The target is the Sm-like protein LSM36B, a member of a family of small proteins that assemble into RNA-binding rings.

Target sequence: MSGVGEKASGTTKTPADFLKSIRGKPVVVKLNSGVDYRGILTCLDGYMNIAMEQTEEYVNGQLKNTYGDAFVRGNNVLYISTTKGTLSDGA

The binder is a nanobody of 117 residues, starting as: EVQLVESGGGLVQPGGSLTLSCAASGFTDNDIDMAWYRQAPGKKRELVAFITYGGSTAYMDSVKGRFTISRDNAKNSVYLQMNSLRAEDTAVYYCAAVPQDSIKRSWGQGTLVTVSS

Predicted complex (target, then binder):
Amino acid sequence: MSGVGEKASGTTKTPADFLKSIRGKPVVVKLNSGVDYRGILTCLDGYMNIAMEQTEEYVNGQLKNTYGDAFVRGNNVLYISTTKGTLSDGA
Amino acid sequence: EVQLVESGGGLVQPGGSLTLSCAASGFTDNDIDMAWYRQAPGKKRELVAFITYGGSTAYMDSVKGRFTISRDNAKNSVYLQMNSLRAEDTAVYYCAAVPQDSIKRSWGQGTLVTVSS
Repeated sequence: MSGVGEKASGTTKTPADFLKSIRGKPVVVKLNSGVDYRGILTCLDGYMNIAMEQTEEYVNGQLKNTYGDAFVRGNNVLYISTTKGTLSDGA
Repeated sequence: EVQLVESGGGLVQPGGSLTLSCAASGFTDNDIDMAWYRQAPGKKRELVAFITYGGSTAYMDSVKGRFTISRDNAKNSVYLQMNSLRAEDTAVYYCAAVPQDSIKRSWGQGTLVTVSS
């Protein structure tokens, strides 16, 4: 029997699959409030509840606080982005 | 004032099991998310697992399948069932809690787990 079904679905990723692929990497978490948290994503669930380390809080581009270990509830998250190796988001 | 009290740490053989408990008090709401962290000698503190008020859980990869986080909302308590313990699990384990609308954690005093033959 052919594997056509598995090939057709093999490249599709859910948002949760993407988030798991960035575990352990630098991220920027933008909240609905407009606040940014930059840090290392350590753990997350399927509802975008996020644990981070080395976390810095930015408001209007200004560093306001450093928290170290932080937890962000998923209902407050607008998006999560990563830094690219050839073009950083801060450029 | 917020207090987190861990218990259940001790000396255990490799392959053994241990249950950690953490009782939380002093929160104005019961809508808190809770977590276990650990810090091994000479290493920085790392997240082990978290559990949201609604019961959603996540684990670090090295403990997945061996550790289970759970909570009892009536008691404001979180538990960590640790099975198949290894020497690398030796650490001080800290309970952490985050109240509603906060990113700042409250921390317990820690409980020592030693896995040694």

The site is a stretch of target strands that includes Cys43 to Asp45 and Tyr67 to Val72, together with loop residues Arg23, Tyr47 and Arg73. Numbering is sequential along each chain and follows no antibody scheme. Every structure and binding outcome here is computed, not measured. The starting design, for which the prediction finds no reliable placement on the target, is the first running best.

## Step 1: Positions 59 and 103

Q: Binder Tyr59 in CDR2 and Ile103 in CDR3 have no dependable contacts to go by. What does p.Tyr59Asp/p.Ile103Val do?

A: Predicted affinity rises sharply, and this becomes the running best. Asp59 hydrogen-bonds through its backbone to target Arg23. Val103 rests against target Tyr37, Tyr67, Ala70 and Phe71, pairing backbones with Phe71. That largely aromatic patch plausibly suits a nonpolar side chain, but neither replacement can take the credit alone.

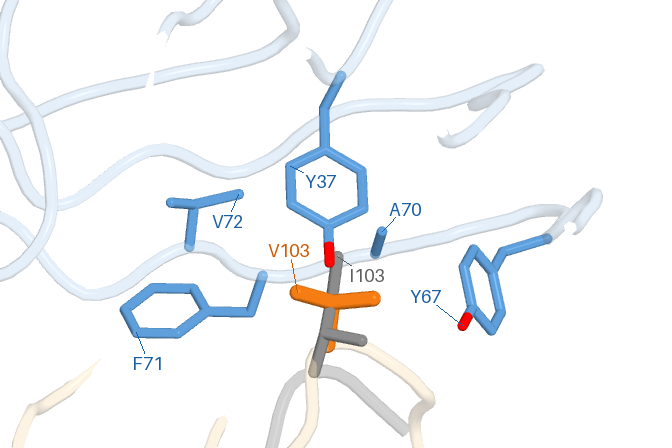
Replacement p.Ile103Val, old side chain gray and new one orange, with target Tyr37, Tyr67, Ala70 and Phe71 in blue. Dashes in these pictures mark polar contacts in a single prediction; the description keeps to bonds found in a majority of the models.

## Step 2: Position 98

Q: Binder Val98 in CDR3 lies against target Phe71. How does p.Val98Trp fare?

A: It gives a better predicted binder and is carried forward. Trp98 covers target Ala70 as well as Phe71. Binder Val103 and Arg105 lose their contacts with Phe71, including the backbone pairing, so the broad ring probably buries enough surface to outweigh those losses.

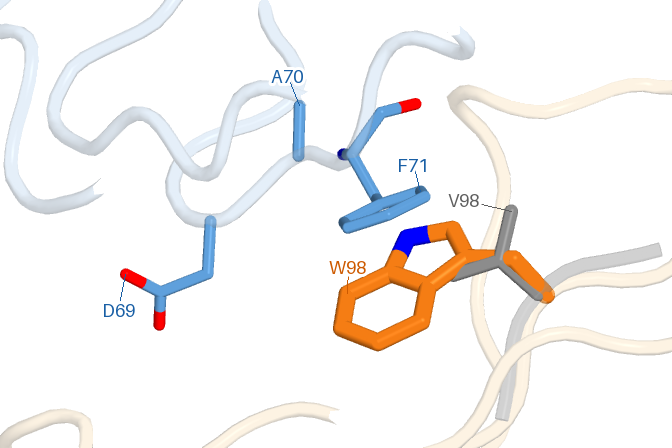
Replacement p.Val98Trp beside target Asp69, Ala70 and Phe71.

## Step 3: Position 58

Q: Binder Ala58 in CDR2 touches target Asp45. What follows from p.Ala58Val?

A: Predicted affinity falls, so alanine stays. Val58 reaches target Cys43 as well as Asp45, but binder Phe50 loses contact with target Leu44. The branched side chain may crowd the neighboring packing.

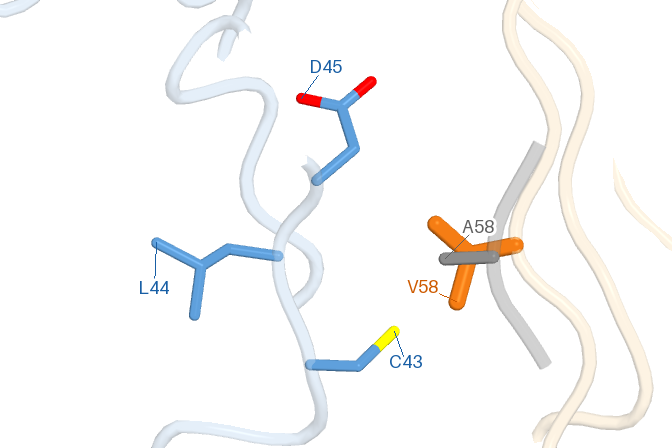
Replacement p.Ala58Val with target Cys43, Leu44 and Asp45.

## Step 4: Positions 56 and 59

Q: In CDR2, binder Ser56 hydrogen-bonds to target Asp45 and touches Tyr47, while binder Asp59 grazes target Arg23 and Cys43. What about p.Ser56Tyr/p.Asp59Leu?

A: The pair is predicted to weaken binding greatly and is dropped. Tyr56 still meets Tyr47 but lacks the hydrogen bond, Leu59 finds no lasting partner, and binder Ala58 parts from Asp45. Losing the hold on Asp45 is a plausible cause, though the two replacements cannot be separated.

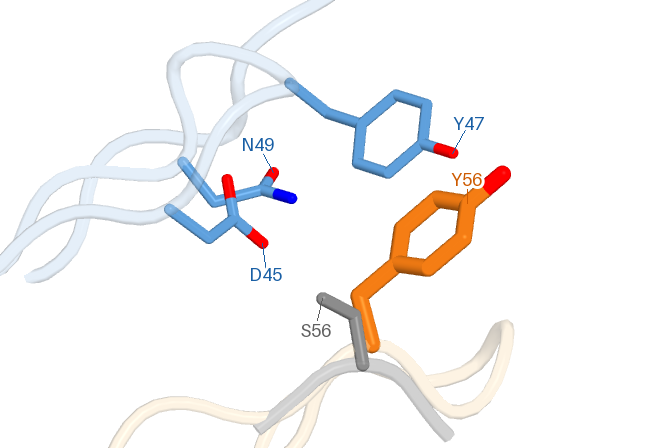
Replacement p.Ser56Tyr near target Asp45, Tyr47 and Asn49.

## Step 5: Positions 98 and 102

Q: Binder Trp98 covers target Ala70 and Phe71, and Ser102, also in CDR3, brushes Phe71. Where does p.Trp98Met/p.Ser102Asp lead?

A: Predicted affinity is about level, and the running best stands. Met98 touches Phe71 and hydrogen-bonds through its backbone to target Arg73, while Asp102 makes no stable contact. Binder Gln100 now meets Arg73, and binder Arg105 touches Ala70 and bonds to its backbone. These gains may offset the missing ring.

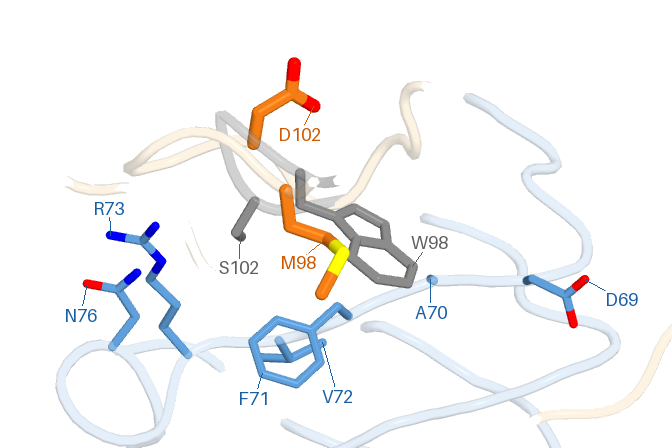
Replacements p.Trp98Met/p.Ser102Asp with target Ala70, Phe71 and Arg73.

## Step 6: Positions 33 and 59

Q: Binder Asp33 in CDR1 touches target Phe71 and forms a salt bridge with Arg73. Binder Asp59 skims target Arg23 and Cys43. How does p.Asp33Met/p.Asp59Val compare?

A: It is a poorer predicted binder and is set aside. Met33 keeps Phe71 but cannot form the salt bridge, and Val59 only grazes Arg23. The backbones of binder Trp98 and Pro99 gain hydrogen bonds to Arg73, which may be an inadequate substitute for the charge pair.

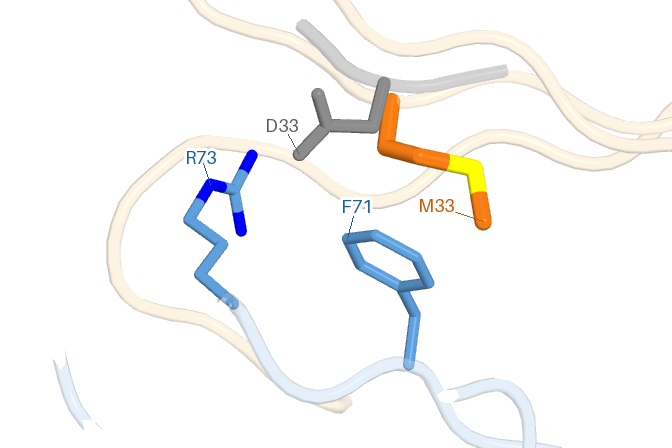
Replacement p.Asp33Met beside target Phe71 and Arg73.

## Step 7: Position 33

Q: Binder Asp33 again starts against target Phe71 and paired with Arg73. What does p.Asp33Trp do alone?

A: It is expected to hurt, so aspartate remains. Trp33 spreads over target Asn49, Phe71 and Arg73, but the salt bridge is gone. This single replacement suggests that charge matters more here than contact area.

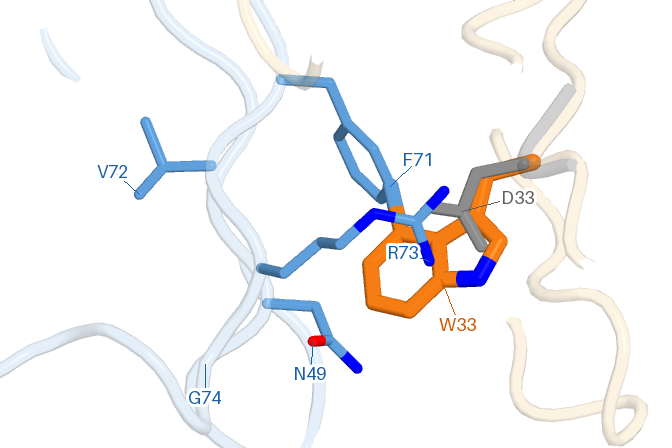
Replacement p.Asp33Trp among target Asn49, Phe71 and Arg73.

## Step 8: Positions 31 and 98

Q: Binder Asp31 in CDR1 holds target Arg73 by a salt bridge and a backbone hydrogen bond, and binder Trp98 lies on target Ala70 and Phe71. What comes of p.Asp31Trp/p.Trp98Val?

A: Predicted affinity falls, and neither is kept. Trp31 retains only the backbone bond. Val98 touches Phe71 and bonds through its backbone to Arg73, while binder Val103 regains its Phe71 contacts. Undoing step 2 could account for the decline, so the cost of the lost salt bridge is uncertain.

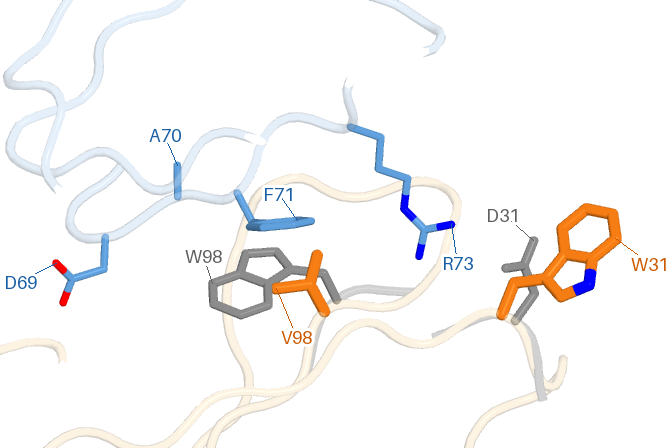
Replacements p.Asp31Trp/p.Trp98Val with target Ala70, Phe71 and Arg73.

## Step 9: Positions 59 and 103

Q: Binder Asp59 lightly touches target Arg23 and Cys43, and binder Val103 sits against target Tyr37 and Tyr67. What is the effect of p.Asp59Tyr/p.Val103Met?

A: The pair is predicted to strengthen binding and enters the running best. The restored Tyr59 makes a backbone hydrogen bond to Arg23. Met103 keeps both target tyrosines and adds Val72, although binder Arg105 loses its packing against target Asp69. Methionine's flexible length may fill the patch more fully, but either replacement could be responsible.

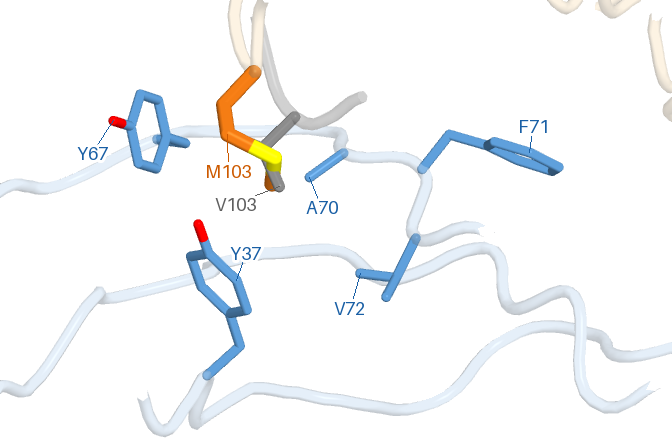
Replacement p.Val103Met near target Tyr37, Tyr67 and Val72.

## Step 10: Positions 100 and 105

Q: In CDR3, binder Gln100 grazes target Arg73, and binder Arg105 hydrogen-bonds to the backbone of target Asp69. How does p.Gln100Ala/p.Arg105Leu fare?

A: It is a comparable predicted binder and is not adopted. Ala100 still brushes Arg73, and Leu105 leans on Asp69 without the hydrogen bond, perhaps an even exchange.

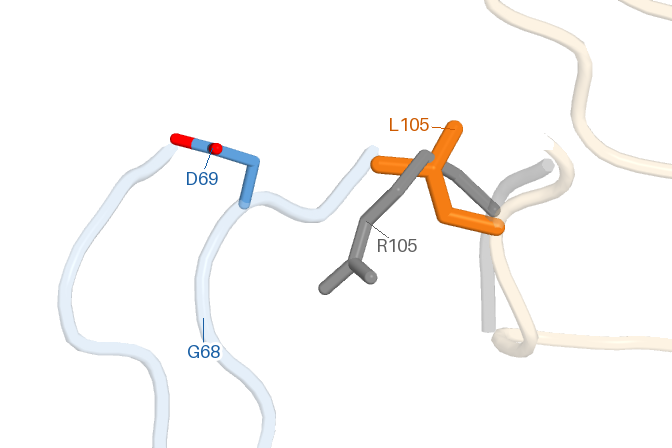
Replacement p.Arg105Leu beside target Gly68 and Asp69.

## Step 11: Positions 33 and 98

Q: Binder Asp33 touches target Phe71 and bridges to Arg73, while binder Trp98 covers target Ala70 and Phe71. What about p.Asp33Tyr/p.Trp98Val?

A: This is expected to hurt, and the running best is unchanged. Tyr33 hydrogen-bonds to target Asn49 and lies against it, Phe71 and Arg73. Val98 keeps Phe71, which binder Arg105 now also touches, and the backbones of Val98 and Pro99 bond to Arg73. The additions apparently fail to repay the loss of the salt bridge and the tryptophan ring.

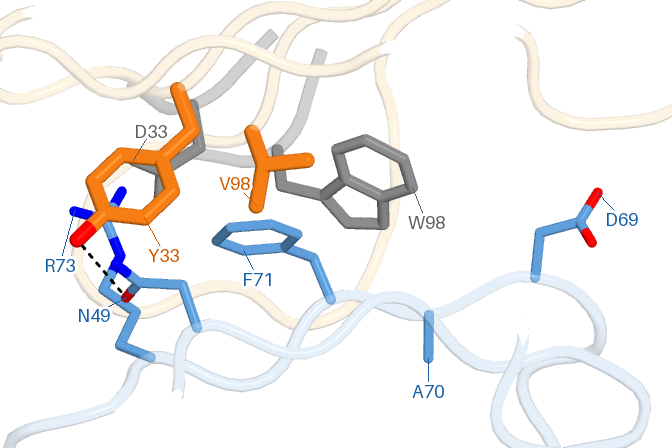
Replacements p.Asp33Tyr/p.Trp98Val with target Asn49, Ala70, Phe71 and Arg73.

## Step 12: Positions 29 and 98

Q: Binder Asp29 in CDR1 has no consistent partner, and binder Trp98 rests on target Ala70 and Phe71. What does p.Asp29Phe/p.Trp98Val do?

A: Predicted affinity falls steeply, and the pair is discarded. The nanobody can no longer be placed reliably. Earlier Val98 variants do dock, and Asp29 has no contact to lose, so the contacts do not explain the size of this drop.

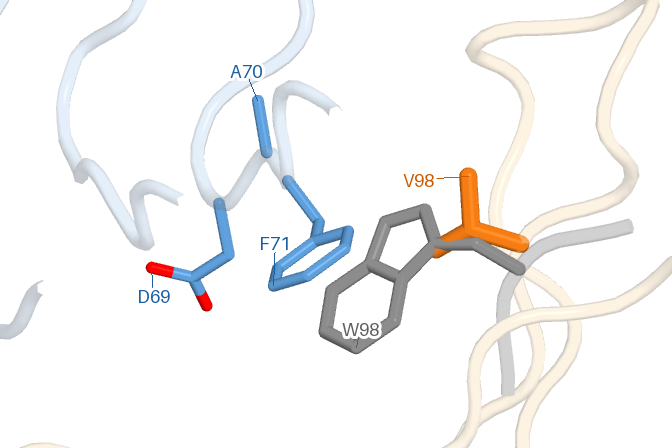
Replacement p.Trp98Val near target Asp69, Ala70 and Phe71.

## Step 13: Position 50

Q: Binder Phe50 in CDR2 contacts target Cys43, Leu44, Asp45, Asn49, Ala51 and Phe71. What follows from p.Phe50Leu?

A: The result is a far poorer predicted binder with no trustworthy binding arrangement, so phenylalanine stays. Leucine is also hydrophobic, which suggests that this spot needs the size and flat shape of the ring.

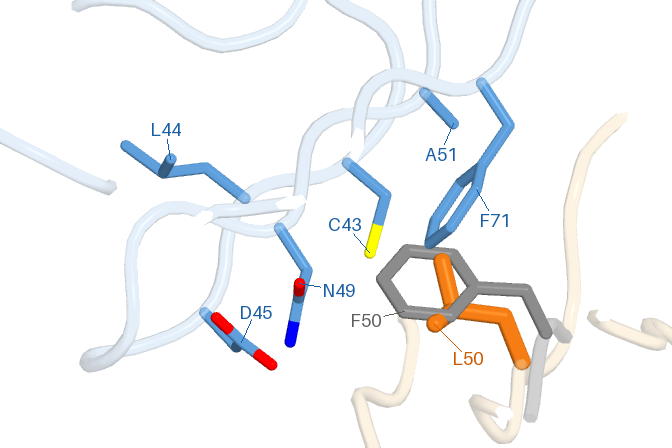
Replacement p.Phe50Leu among target Cys43, Leu44, Asp45, Asn49, Ala51 and Phe71.

## Step 14: Position 100

Q: Binder Gln100 makes glancing contact with target Arg73. What does p.Gln100Ala do by itself?

A: Predicted affinity hardly moves, and glutamine is retained. Ala100 touches Arg73 just as lightly, so the longer side chain probably contributes little.

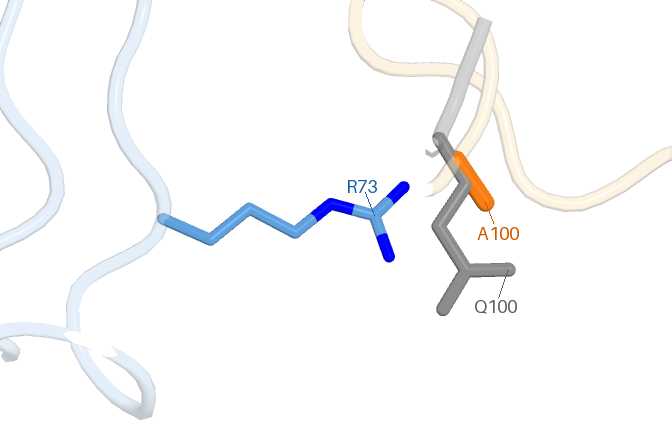
Replacement p.Gln100Ala beside target Arg73.

## Step 15: Positions 50 and 98

Q: Binder Phe50 spans the target surface between Cys43 and Phe71, and binder Trp98 covers target Ala70 and Phe71. How does p.Phe50Tyr/p.Trp98Glu compare?

A: It is expected to hurt badly and is not kept. No convincing complex emerges. A buried hydroxyl at position 50 could be costly, as could a charge facing nonpolar surface at 98, and this step cannot distinguish them.

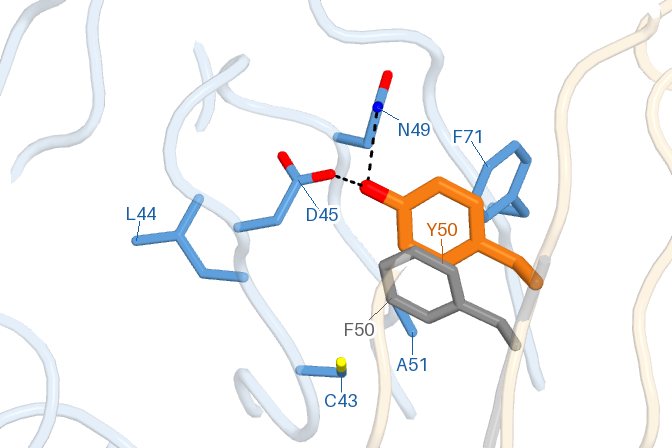
Replacement p.Phe50Tyr with target Cys43, Asn49, Ala51 and Phe71.

## Step 16: Positions 31 and 105

Q: Binder Asp31 has a salt bridge and a backbone bond to target Arg73, and binder Arg105 bonds to the backbone of target Asp69. Where does p.Asp31Glu/p.Arg105Tyr lead?

A: The variant is expected to be a weaker binder and is dropped. Glu31 keeps the backbone bond but loses the salt bridge despite its matching charge, and Tyr105 rests on Asp69 without a hydrogen bond. Leucine makes a similar trade at 105 harmlessly in step 10, which hints at glutamate's extra length, though tyrosine's bulk may also matter.

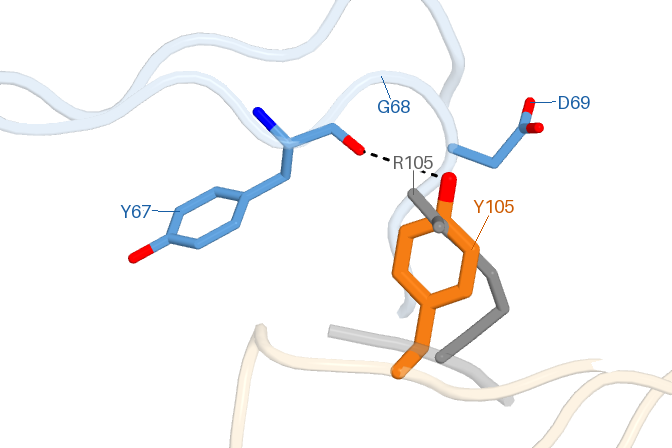
Replacement p.Arg105Tyr near target Tyr67, Gly68 and Asp69.

## Step 17: Positions 52 and 58

Q: In CDR2, binder Thr52 touches target Asn49 and Phe71, and binder Ala58 touches target Asp45. What comes of p.Thr52Ile/p.Ala58Arg?

A: Binding is predicted to weaken greatly, and both are rejected. The nanobody has no dependable position on the target. Since even valine is unfavorable at 58, crowding by arginine is plausible, but Ile52 may share the blame.

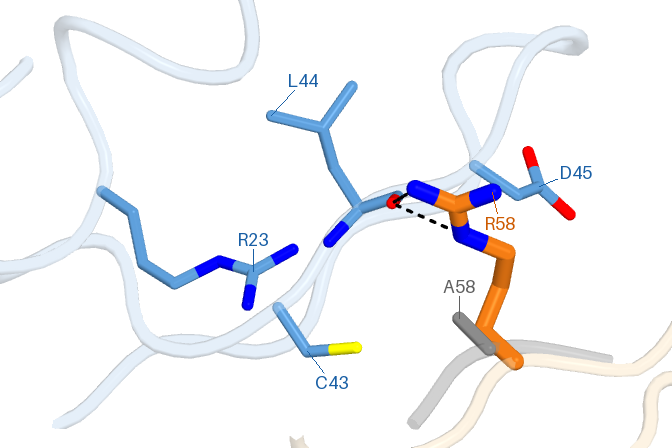
Replacement p.Ala58Arg with target Arg23, Cys43, Leu44 and Asp45.

## Step 18: Position 105

Q: Binder Arg105 hydrogen-bonds to the backbone of target Asp69. What is the effect of p.Arg105Leu alone?

A: Predicted binding is essentially unchanged, and arginine stays. Leu105 again swaps the hydrogen bond for packing against Asp69, suggesting that this bond and the positive charge are both dispensable.

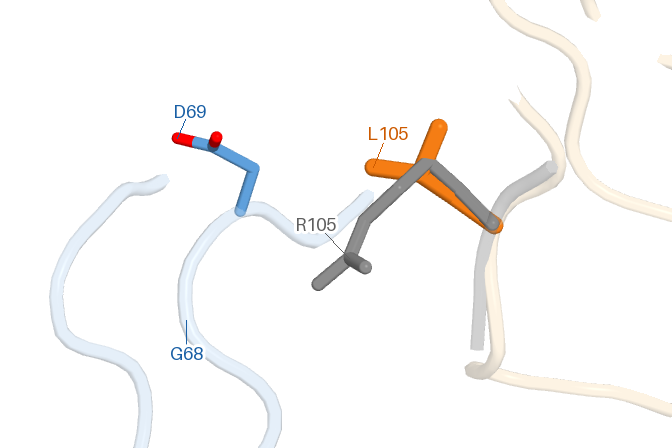
Replacement p.Arg105Leu with target Gly68 and Asp69.

## What the target wants

The overall best is the design from step 9, a far better predicted binder than the start, with a moderately confident modelled interface. Because position 59 returns to tyrosine, its net change is just p.Val98Trp/p.Ile103Met.

Final sequence: EVQLVESGGGLVQPGGSLTLSCAASGFTDNDIDMAWYRQAPGKKRELVAFITYGGSTAYMDSVKGRFTISRDNAKNSVYLQMNSLRAEDTAVYYCAAWPQDSMKRSWGQGTLVTVSS

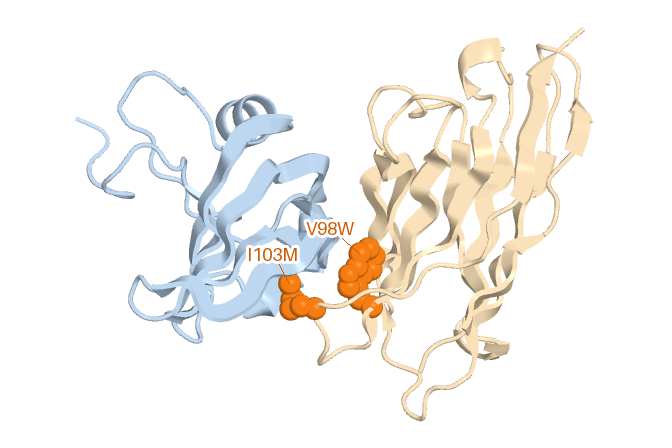
The whole final complex, target pale blue and binder pale orange, with the changed side chains Trp98 and Met103 as orange spheres.

The predictions favor a nonpolar core around target Phe71. On the binder, that means phenylalanine at 50 and a large hydrophobic side chain at 98, where tryptophan beats valine and methionine may serve. Methionine at 103, favored together with Tyr59, extends the packing to target Tyr37, Tyr67 and Val72.

Around that core, they favor short polar side chains: binder Asp33, and probably Asp31, to pair with target Arg73, and probably Ser56 to hydrogen-bond to target Asp45. Binder position 58 does best small. Framework residues Lys44 and Asp61 add modelled salt bridges to target Glu53 and Arg23, respectively, although no step tests them. The binder tolerates alanine at 100 and leucine at 105.

The predictions argue against replacing the ring at 50 with leucine, enlarging 58, shrinking 98 to valine, or giving up the salt bridges to target Arg73 for bulkier side chains, even ones that touch more of the target.